# Designing a minibinder against an SOS response-associated peptidase

A phenylalanine flanked by two arginines marks this site on the SOS response-associated peptidase from Verrucomicrobium, offering a binder an aromatic surface amid positive charge. No binding has been measured here, and every structure and outcome comes from computational prediction.

Target sequence: MCGRFRYRGMTIESDELKHVPGLEIRKAFPPRFNIAPTQLSPIVRATKDGGHEVEALRWGLLPFWAKDQSFGAKTINARAETVPEKPAFRNAFRFRRCLVLSHGFFEWETTPTGKQPWLFTLPGESLMVFAGLWESWTPKDAPPETPPTETFSILTTTATTRGAWIHDRFPVVLAPEDWVHWMDDSISPQELERLVQKVQTGHAATEMNQWPVTRKMSNARYEAPDAVEPLSTQGKEGTDLLL

Starting minibinder, 94 residues: MTRRDSAELASGLEVELVQEGRTATVRLRDADGEVVELLTRRLRYPDRPPRIDVEDDPDRPDGPLVVNAWSGTFQIDAADRAAALERLRERRRR

The two are predicted to dock like this:
Amino acid sequence: MCGRFRYRGMTIESDELKHVPGLEIRKAFPPRFNIAPTQLSPIVRATKDGGHEVEALRWGLLPFWAKDQSFGAKTINARAETVPEKPAFRNAFRFRRCLVLSHGFFEWETTPTGKQPWLFTLPGESLMVFAGLWESWTPKDAPPETPPTETFSILTTTATTRGAWIHDRFPVVLAPEDWVHWMDDSISPQELERLVQKVQTGHAATEMNQWPVTRKMSNARYEAPDAVEPLSTQGKEGTDLLL
Amino acid sequence: MTRRDSAELASGLEVELVQEGRTATVRLRDADGEVVELLTRRLRYPDRPPRIDVEDDPDRPDGPLVVNAWSGTFQIDAADRAAALERLRERRRR
Repeated sequence: MCGRFRYRGMTIESDELKHVPGLEIRKAFPPRFNIAPTQLSPIVRATKDGGHEVEALRWGLLPFWAKDQSFGAKTINARAETVPEKPAFRNAFRFRRCLVLSHGFFEWETTPTGKQPWLFTLPGESLMVFAGLWESWTPKDAPPETPPTETFSILTTTATTRGAWIHDRFPVVLAPEDWVHWMDDSISPQELERLVQKVQTGHAATEMNQWPVTRKMSNARYEAPDAVEPLSTQGKEGTDLLL
Repeated sequence: MTRRDSAELASGLEVELVQEGRTATVRLRDADGEVVELLTRRLRYPDRPPRIDVEDDPDRPDGPLVVNAWSGTFQIDAADRAAALERLRERRRR
């Protein structure tokens, strides 16, 4: 389960997304070192013909039939292999795909002494974009003016060789040339099927750095800059876990 | 401006999503062009085209209907669909 990531922040003047046409950035997003389920995080989605926006959505996708917000605990990840068929995801997969912005994700290695978190990043800690889905949900009996709860899920796939010994599932990381295509709701179901297959194998080709981090990350509320530092700079925590 | 998309149901009727301003209306249309409205909702994204997919069980022509569009997902339960079909039949008899 891919349940934690970090984000280095964004300003209105940021150009990491300059290749996304018609992008509206209405506010800054501060750095976050430990984004967990139920929290808001910036995503990019299509808004109109050729336009896009950055919005903060809640992590844990709520399909239209969900009874309440607690359902989102089951829907933080969507398996790319089955996403076209799963009732929780198939409607969003068809028309409501998004980019989930990050600068790395965490996964836990099972060891004889407990669970050891690792941070995975792209070279230079550059922007790491996950393939996502989003939904707009209101309770069944809500008044007409009730603002919807907007939520997202992150697609996952089988981990590749460099990280598979740590965890068997990783988020689907999109190459920049796939960002706009992923969000394009006009592509056919057949083209969408091909796109999902492409981005799964593209993840396999992504070169990532990985290093162990403090076990304080096991607390979902831990929020400090040392959350992303290699253990070799933080003392002997996890020293026997490096191979 | 009015924009629309439609899909054919297993029964041979059409379901249609009609967008006008910030309003979306889901309705049924028969072969003679008679229509009955199923529901109306306000749109969050009125500039998006009304592209739809429909989930319909061919063995249950009066069962629930799910209309999935970029602008939202619209569920019509079996009772509301049945009531709409009866209104359509009454119009044909009159």

The phenylalanine is the target's Phe95, which lies in a helix with Arg90, Asn91 and Arg94, just ahead of the loop residue Arg96. Each variant is compared with the baseline, the best design so far, and every substitution is in the binder.

## The strands and loops facing the target's helix

The first variant has lysine in place of Arg51 and alanine in place of Glu55. By the model, it is less likely to bind than the starting design. In the baseline, binder Arg51 rests on the target's Phe95 and Ser186 and hydrogen bonds to the Ser186 backbone, while binder Glu55 forms a salt bridge with target Arg90. Lysine lacks arginine's flat guanidinium group, and alanine has no charge. The variant cannot be placed reliably, so its own contacts are unknown.

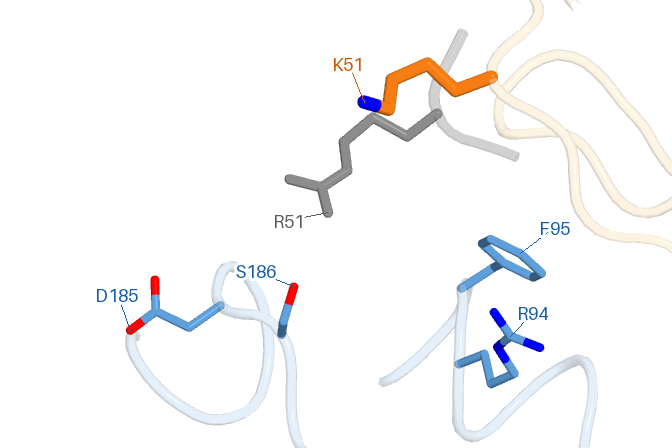
Lysine in place of Arg51, with the old side chain gray, the new one orange and the target's Arg94, Phe95, Asp185 and Ser186 blue. In every panel, a dashed line is a polar contact in that particular model; some don't hold up in repeat predictions, and the text doesn't count them.

Tryptophan in place of Asn68, with isoleucine in place of Trp70, makes binding less likely in the model. Binder Asn68 is a strand residue that lies against the target's Asn91 and Phe95 and hydrogen bonds to both Arg96 and the Asn91 backbone. Binder Trp70, in a loop, touches target Phe95 and Asp185. No dependable pose emerges, perhaps because a bulky indole cannot do the work of a small amide.

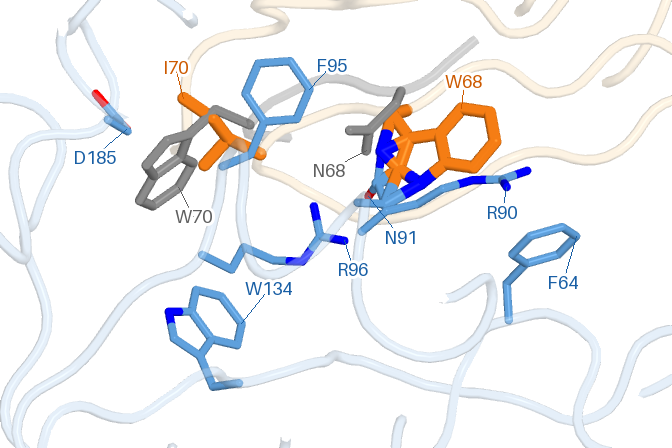
Tryptophan in place of Asn68 and isoleucine in place of Trp70, near the target's Asn91, Phe95, Arg96 and Asp185.

With histidine in place of Asp53 and arginine in place of Glu55, the design is less likely to bind, by the model. The original acids share a strand and pair with the target's Arg94 and Arg90, respectively. Removing both and adding a positive charge plausibly explains why the binder finds no settled position.

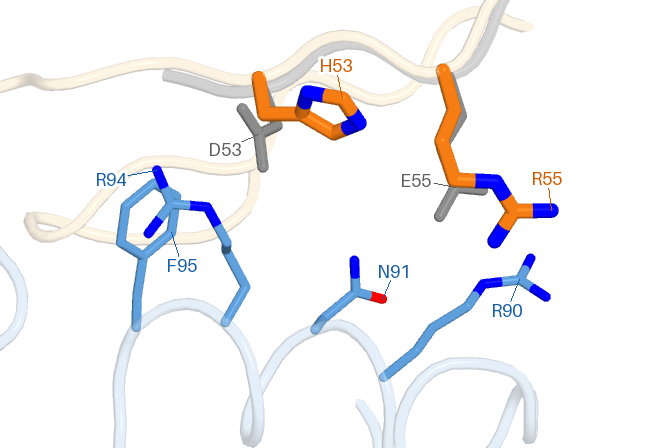
Histidine in place of Asp53 and arginine in place of Glu55, overlaid on the baseline pose beside the target's Arg90 and Arg94.

Arginine in place of Glu55 comes next with histidine in place of Asn68, and the modelled chance of binding falls. The pose is uncertain. Arginine would face a like charge in target Arg90, and histidine, though polar, may not reproduce the amide's hydrogen-bond geometry.

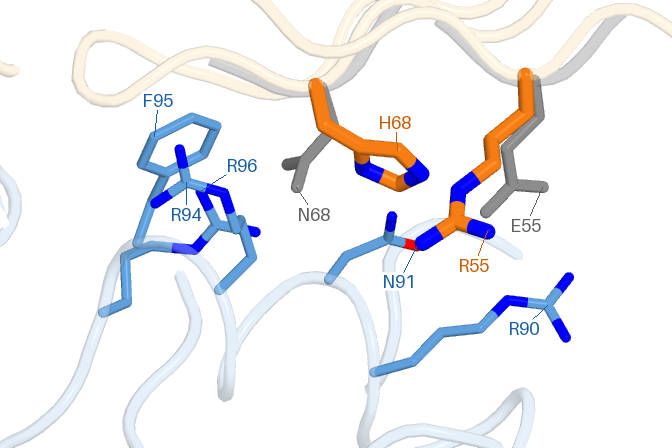
Arginine in place of Glu55 and histidine in place of Asn68, superimposed on the baseline pose near the target's Arg90, Asn91 and Arg96.

The model rates phenylalanine in place of Asp53, plus glycine in place of Asn68, as less likely to bind. Both original residues touch target Phe95. A new ring might do so too, but it cannot pair with target Arg94, and glycine has no side chain to hydrogen bond with. No convincing complex is predicted.

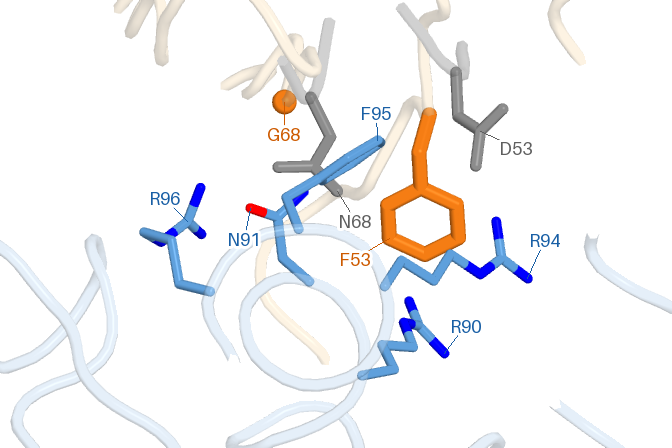
Phenylalanine in place of Asp53 and glycine in place of Asn68, with the target's Asn91, Arg94, Phe95 and Arg96.

Proline in place of Arg48 and glutamate in place of Asn68 together lower the predicted likelihood of binding. From its loop, binder Arg48 lies on target Thr47 and forms a salt bridge with Asp185, which proline cannot do. Glutamate might seem suited to the target's arginines, but it cannot donate a side-chain hydrogen bond to the Asn91 backbone. The placement is again unresolved.

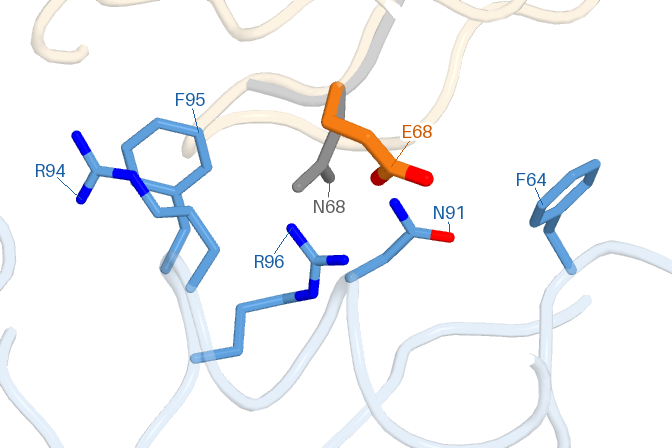
Glutamate in place of Asn68, laid over the baseline pose among the target's Asn91, Phe95 and Arg96.

A variant with lysine in place of Glu55 and asparagine in place of Ala69 is less likely to bind, according to the model, and has no reliable pose. Binder Ala69 bonds to target Arg96 through its backbone, which asparagine could also do. The charge reversal opposite target Arg90 is therefore the likelier cause.

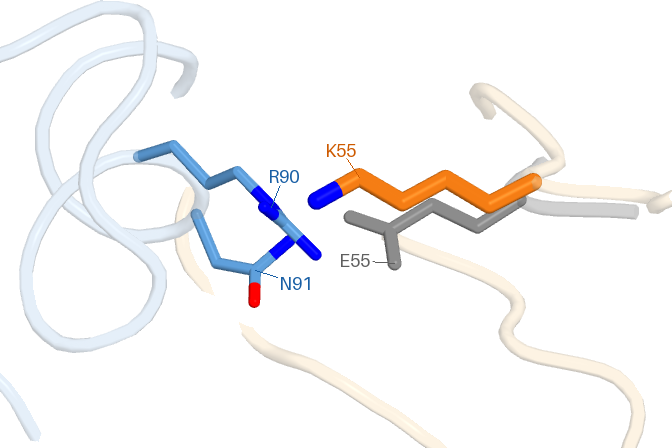
Lysine in place of Glu55, overlaid on the baseline pose next to the target's Arg90 and Asn91.

Asparagine in place of Ala69 now accompanies proline in place of Trp70. The model finds this design far more likely to bind, and it becomes the baseline. Binder Asn69 keeps the backbone bond to target Arg96, and Pro70 touches target Phe95 and Asp185 as tryptophan did. Binder Arg51 gains a hydrogen bond to the target's Asp185 backbone. Meanwhile, binder Asp53 loses its salt bridge, binder Tyr45 its hydrogen bond to target Arg45, and binder Arg44 its packing against target Glu150. These contacts hardly explain so large a gain. Proline may stiffen the loop in a useful shape, though neither substitution is tested alone.

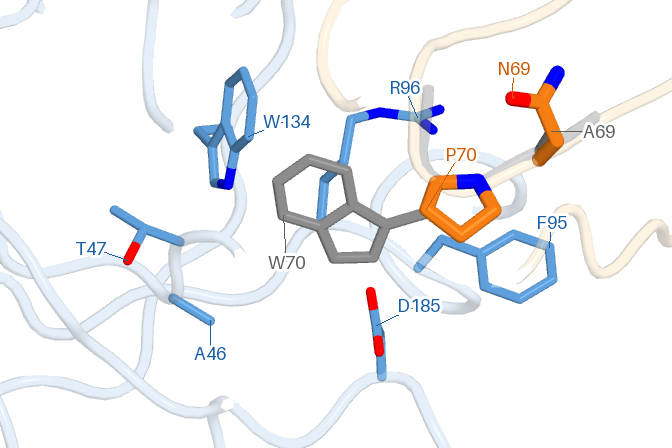
Asparagine in place of Ala69 and proline in place of Trp70, beside the target's Phe95, Arg96 and Asp185.

Given tyrosine in place of Asn68 and serine in place of Thr73, the new baseline becomes much less likely to bind in the model, which can no longer position it with confidence. Binder Thr73 sits on a strand, touching target Phe64 and hydrogen bonding to Arg96. Serine retains the hydroxyl but lacks the methyl group, while tyrosine may be too large to stand in for the amide.

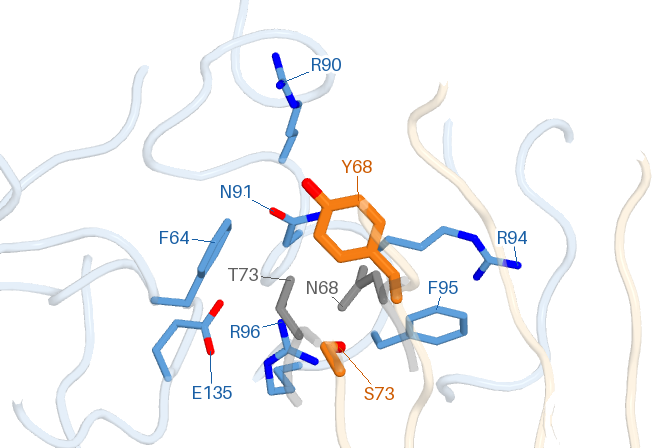
Tyrosine in place of Asn68 and serine in place of Thr73, superimposed on the baseline pose near the target's Phe64, Asn91, Phe95 and Arg96.

## The flanking loops and the central strands

Valine in place of Thr2 and glycine in place of Arg44 yield a design that is more likely to bind, by the model, and both are carried forward. Binder position 2 has no persistent target contact either way. Binder Arg44, in a loop, paired with target Glu150 but also sat near the like-charged target Arg45, whereas glycine only grazes target Pro148 and Glu150. Binder Arg42 now makes a backbone-to-backbone hydrogen bond with target Pro144 and rests on Glu145, and binder Asp53 regains its salt bridge with target Arg94. Binder Arg48 loses a hydrogen bond to the target's Ala46 backbone, and binder Arg51 stops packing on target Ser186. Less repulsion or a more flexible loop could account for the gain, although valine's share is unknown.

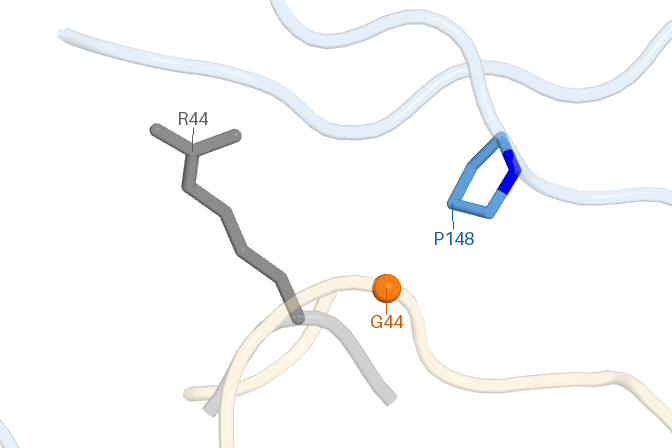
Glycine in place of Arg44 near the target's Pro148, with the previous binder overlaid on the new pose.

With leucine in place of Glu55 and glutamate in place of Asn68, the modelled likelihood of binding drops sharply. Leucine cannot form the salt bridge to target Arg90, and an acid at binder position 68 evidently does not compensate. No trustworthy pose remains.

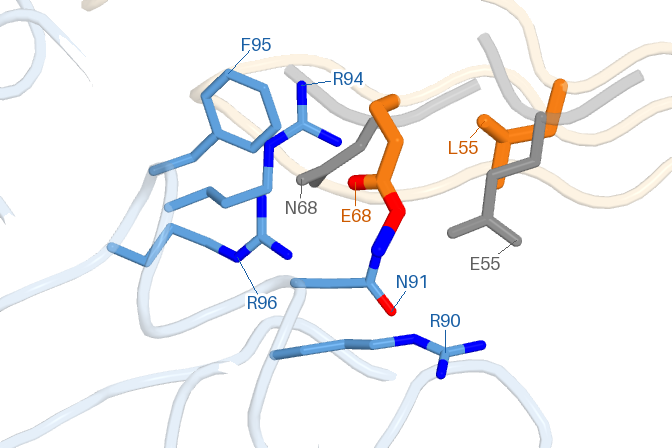
Leucine in place of Glu55 and glutamate in place of Asn68, facing the target's Arg90, Asn91 and Arg96.

Glutamate in place of Arg42, with isoleucine in place of Pro46, leaves the design about as likely to bind, by the model, so the baseline stands. Binder Pro46 only brushed target Glu53, but isoleucine nestles against the target's Arg45, Thr47 and Trp134, and binder Asp47 gains a backbone bond to target Thr47. Binder Glu42, however, loses the hold that arginine had on target Pro144, Glu145 and Thr146. The gains and losses may cancel.

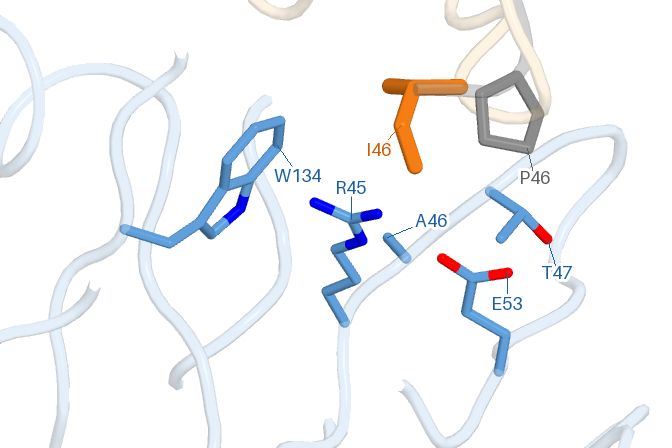
Isoleucine in place of Pro46, with the target's Arg45, Thr47, Glu53 and Trp134.

The model judges glycine in place of Thr40, combined with glutamate in place of Asn68, far less likely to bind and gives it no clear pose. Binder Thr40 scarcely reaches target Pro144, so suspicion falls on the lost amide at position 68, though glycine could also destabilize its own strand.

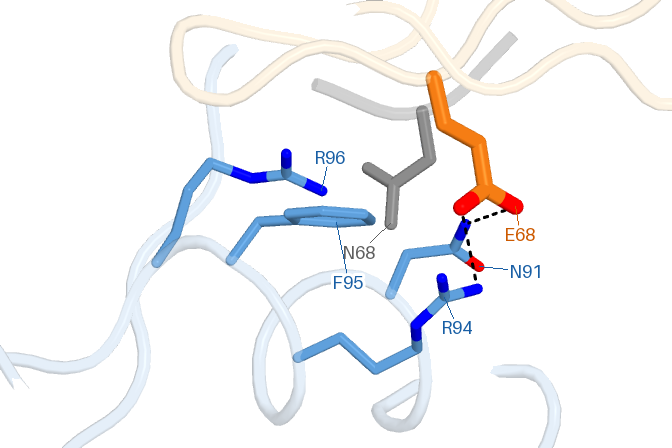
Glutamate in place of Asn68, near the target's Asn91, Arg94, Phe95 and Arg96.

Lysine in place of Val66 and asparagine in place of Gln75 make binding much less likely, by the model. The original residues lie on neighboring strands and both press against target Phe64. Lysine brings a charge to this aromatic surface, and the shorter asparagine may not reach it. With the pose uncertain, both explanations are tentative.

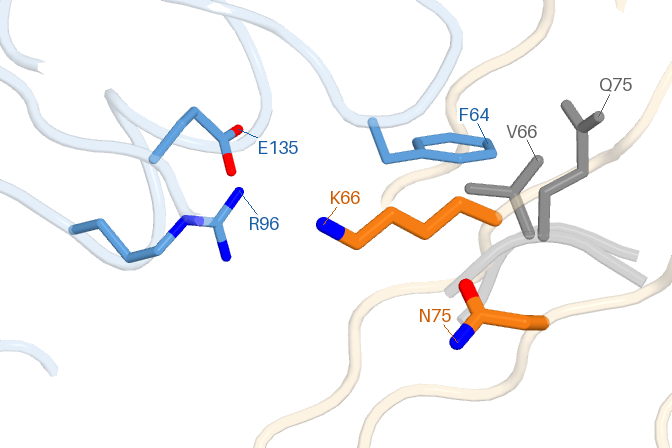
Lysine in place of Val66 and asparagine in place of Gln75, around the target's Phe64 and Arg96.

For alanine in place of Leu43 and methionine in place of Pro70, the model predicts a far lower chance of binding. Binder position 43 loses only a faint touch on target Pro148. Methionine still contacts target Phe95 and Asp185, and a few peripheral contacts even appear, so the contacts do not explain the drop. It would fit a role for proline in shaping the loop, but the loss of leucine could also matter.

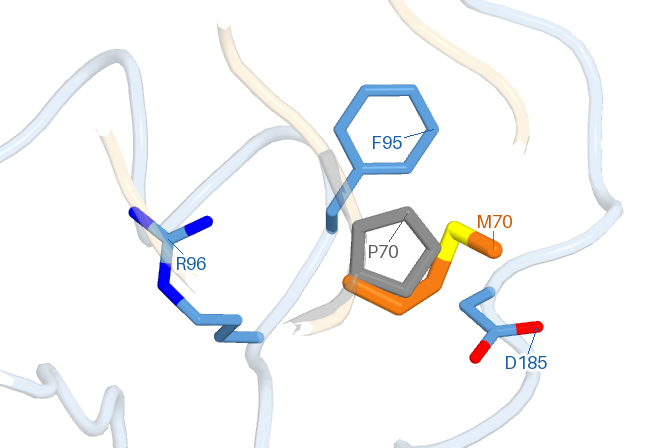
Methionine in place of Pro70, beside the target's Phe95, Arg96 and Asp185.

A variant with glutamate in place of both Thr40 and Arg42 is less likely to bind, by the model. Binder position 40 still just skims target Pro144. Binder Glu42 keeps the backbone bond to that proline this time, but no longer lies on target Glu145 and Thr146. Binder Arg51 and Gly72 also lose hydrogen bonds, to the target's Asp185 backbone and Arg96, respectively. The added acids may be poorly matched to a target loop that carries Glu145.

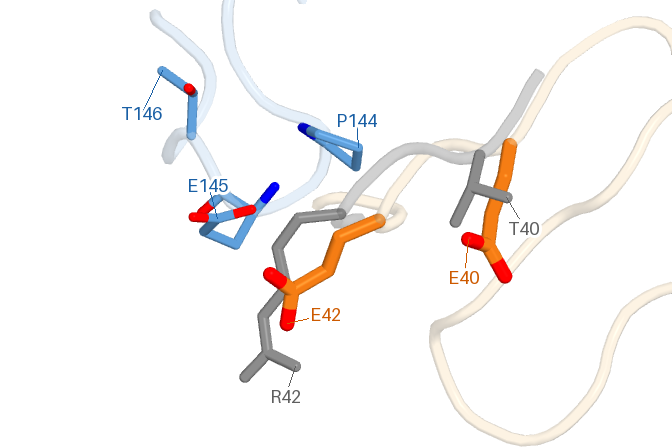
Glutamate in place of both Thr40 and Arg42, alongside the target's Pro144, Glu145 and Thr146.

## The interface as a whole

The best design carries Val2, Gly44, Asn69 and Pro70. By the model, it is far more likely to bind than the starting design, and its interface is predicted with confidence.

Final sequence: MVRRDSAELASGLEVELVQEGRTATVRLRDADGEVVELLTRRLGYPDRPPRIDVEDDPDRPDGPLVVNNPSGTFQIDAADRAAALERLRERRRR

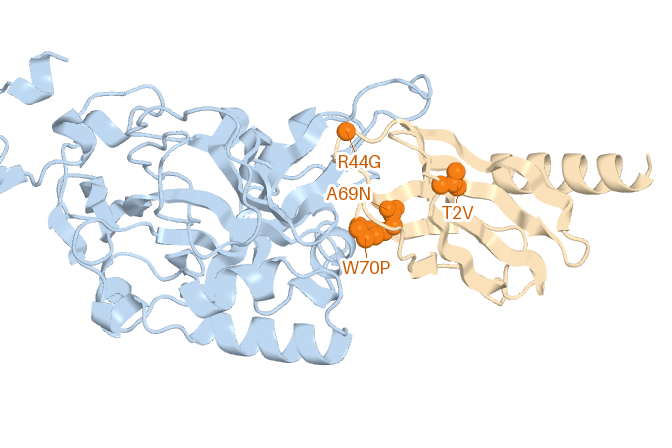
The final complex, with the target pale blue, the binder pale orange and the side chains that differ from the start as orange spheres.

The predictions favor a small amide at binder position 68, against the target's Asn91, Phe95 and Arg96. Every variant that replaces it fares worse, though always with a second substitution. They also favor acids at binder positions 53 and 55, opposite target Arg94 and Arg90, and arginines at binder positions 48 and 51, near target Asp185. Binder Val66, Thr73 and Gln75 supply uncharged packing around target Phe64, while the Asn69 and Pro70 pair sits beside target Arg96 and Phe95. At the edge, the favored arrangement has glycine at binder position 44 and arginine at 42, along the target's Pro144 loop.

The changes to avoid, on these predictions, are a neutral or positive residue opposite target Arg90, any of the tested replacements for binder Asn68, and the combination of added charge and shorter reach at target Phe64. Swapping out binder Pro70 also looks risky, even when the replacement touches the same target residues.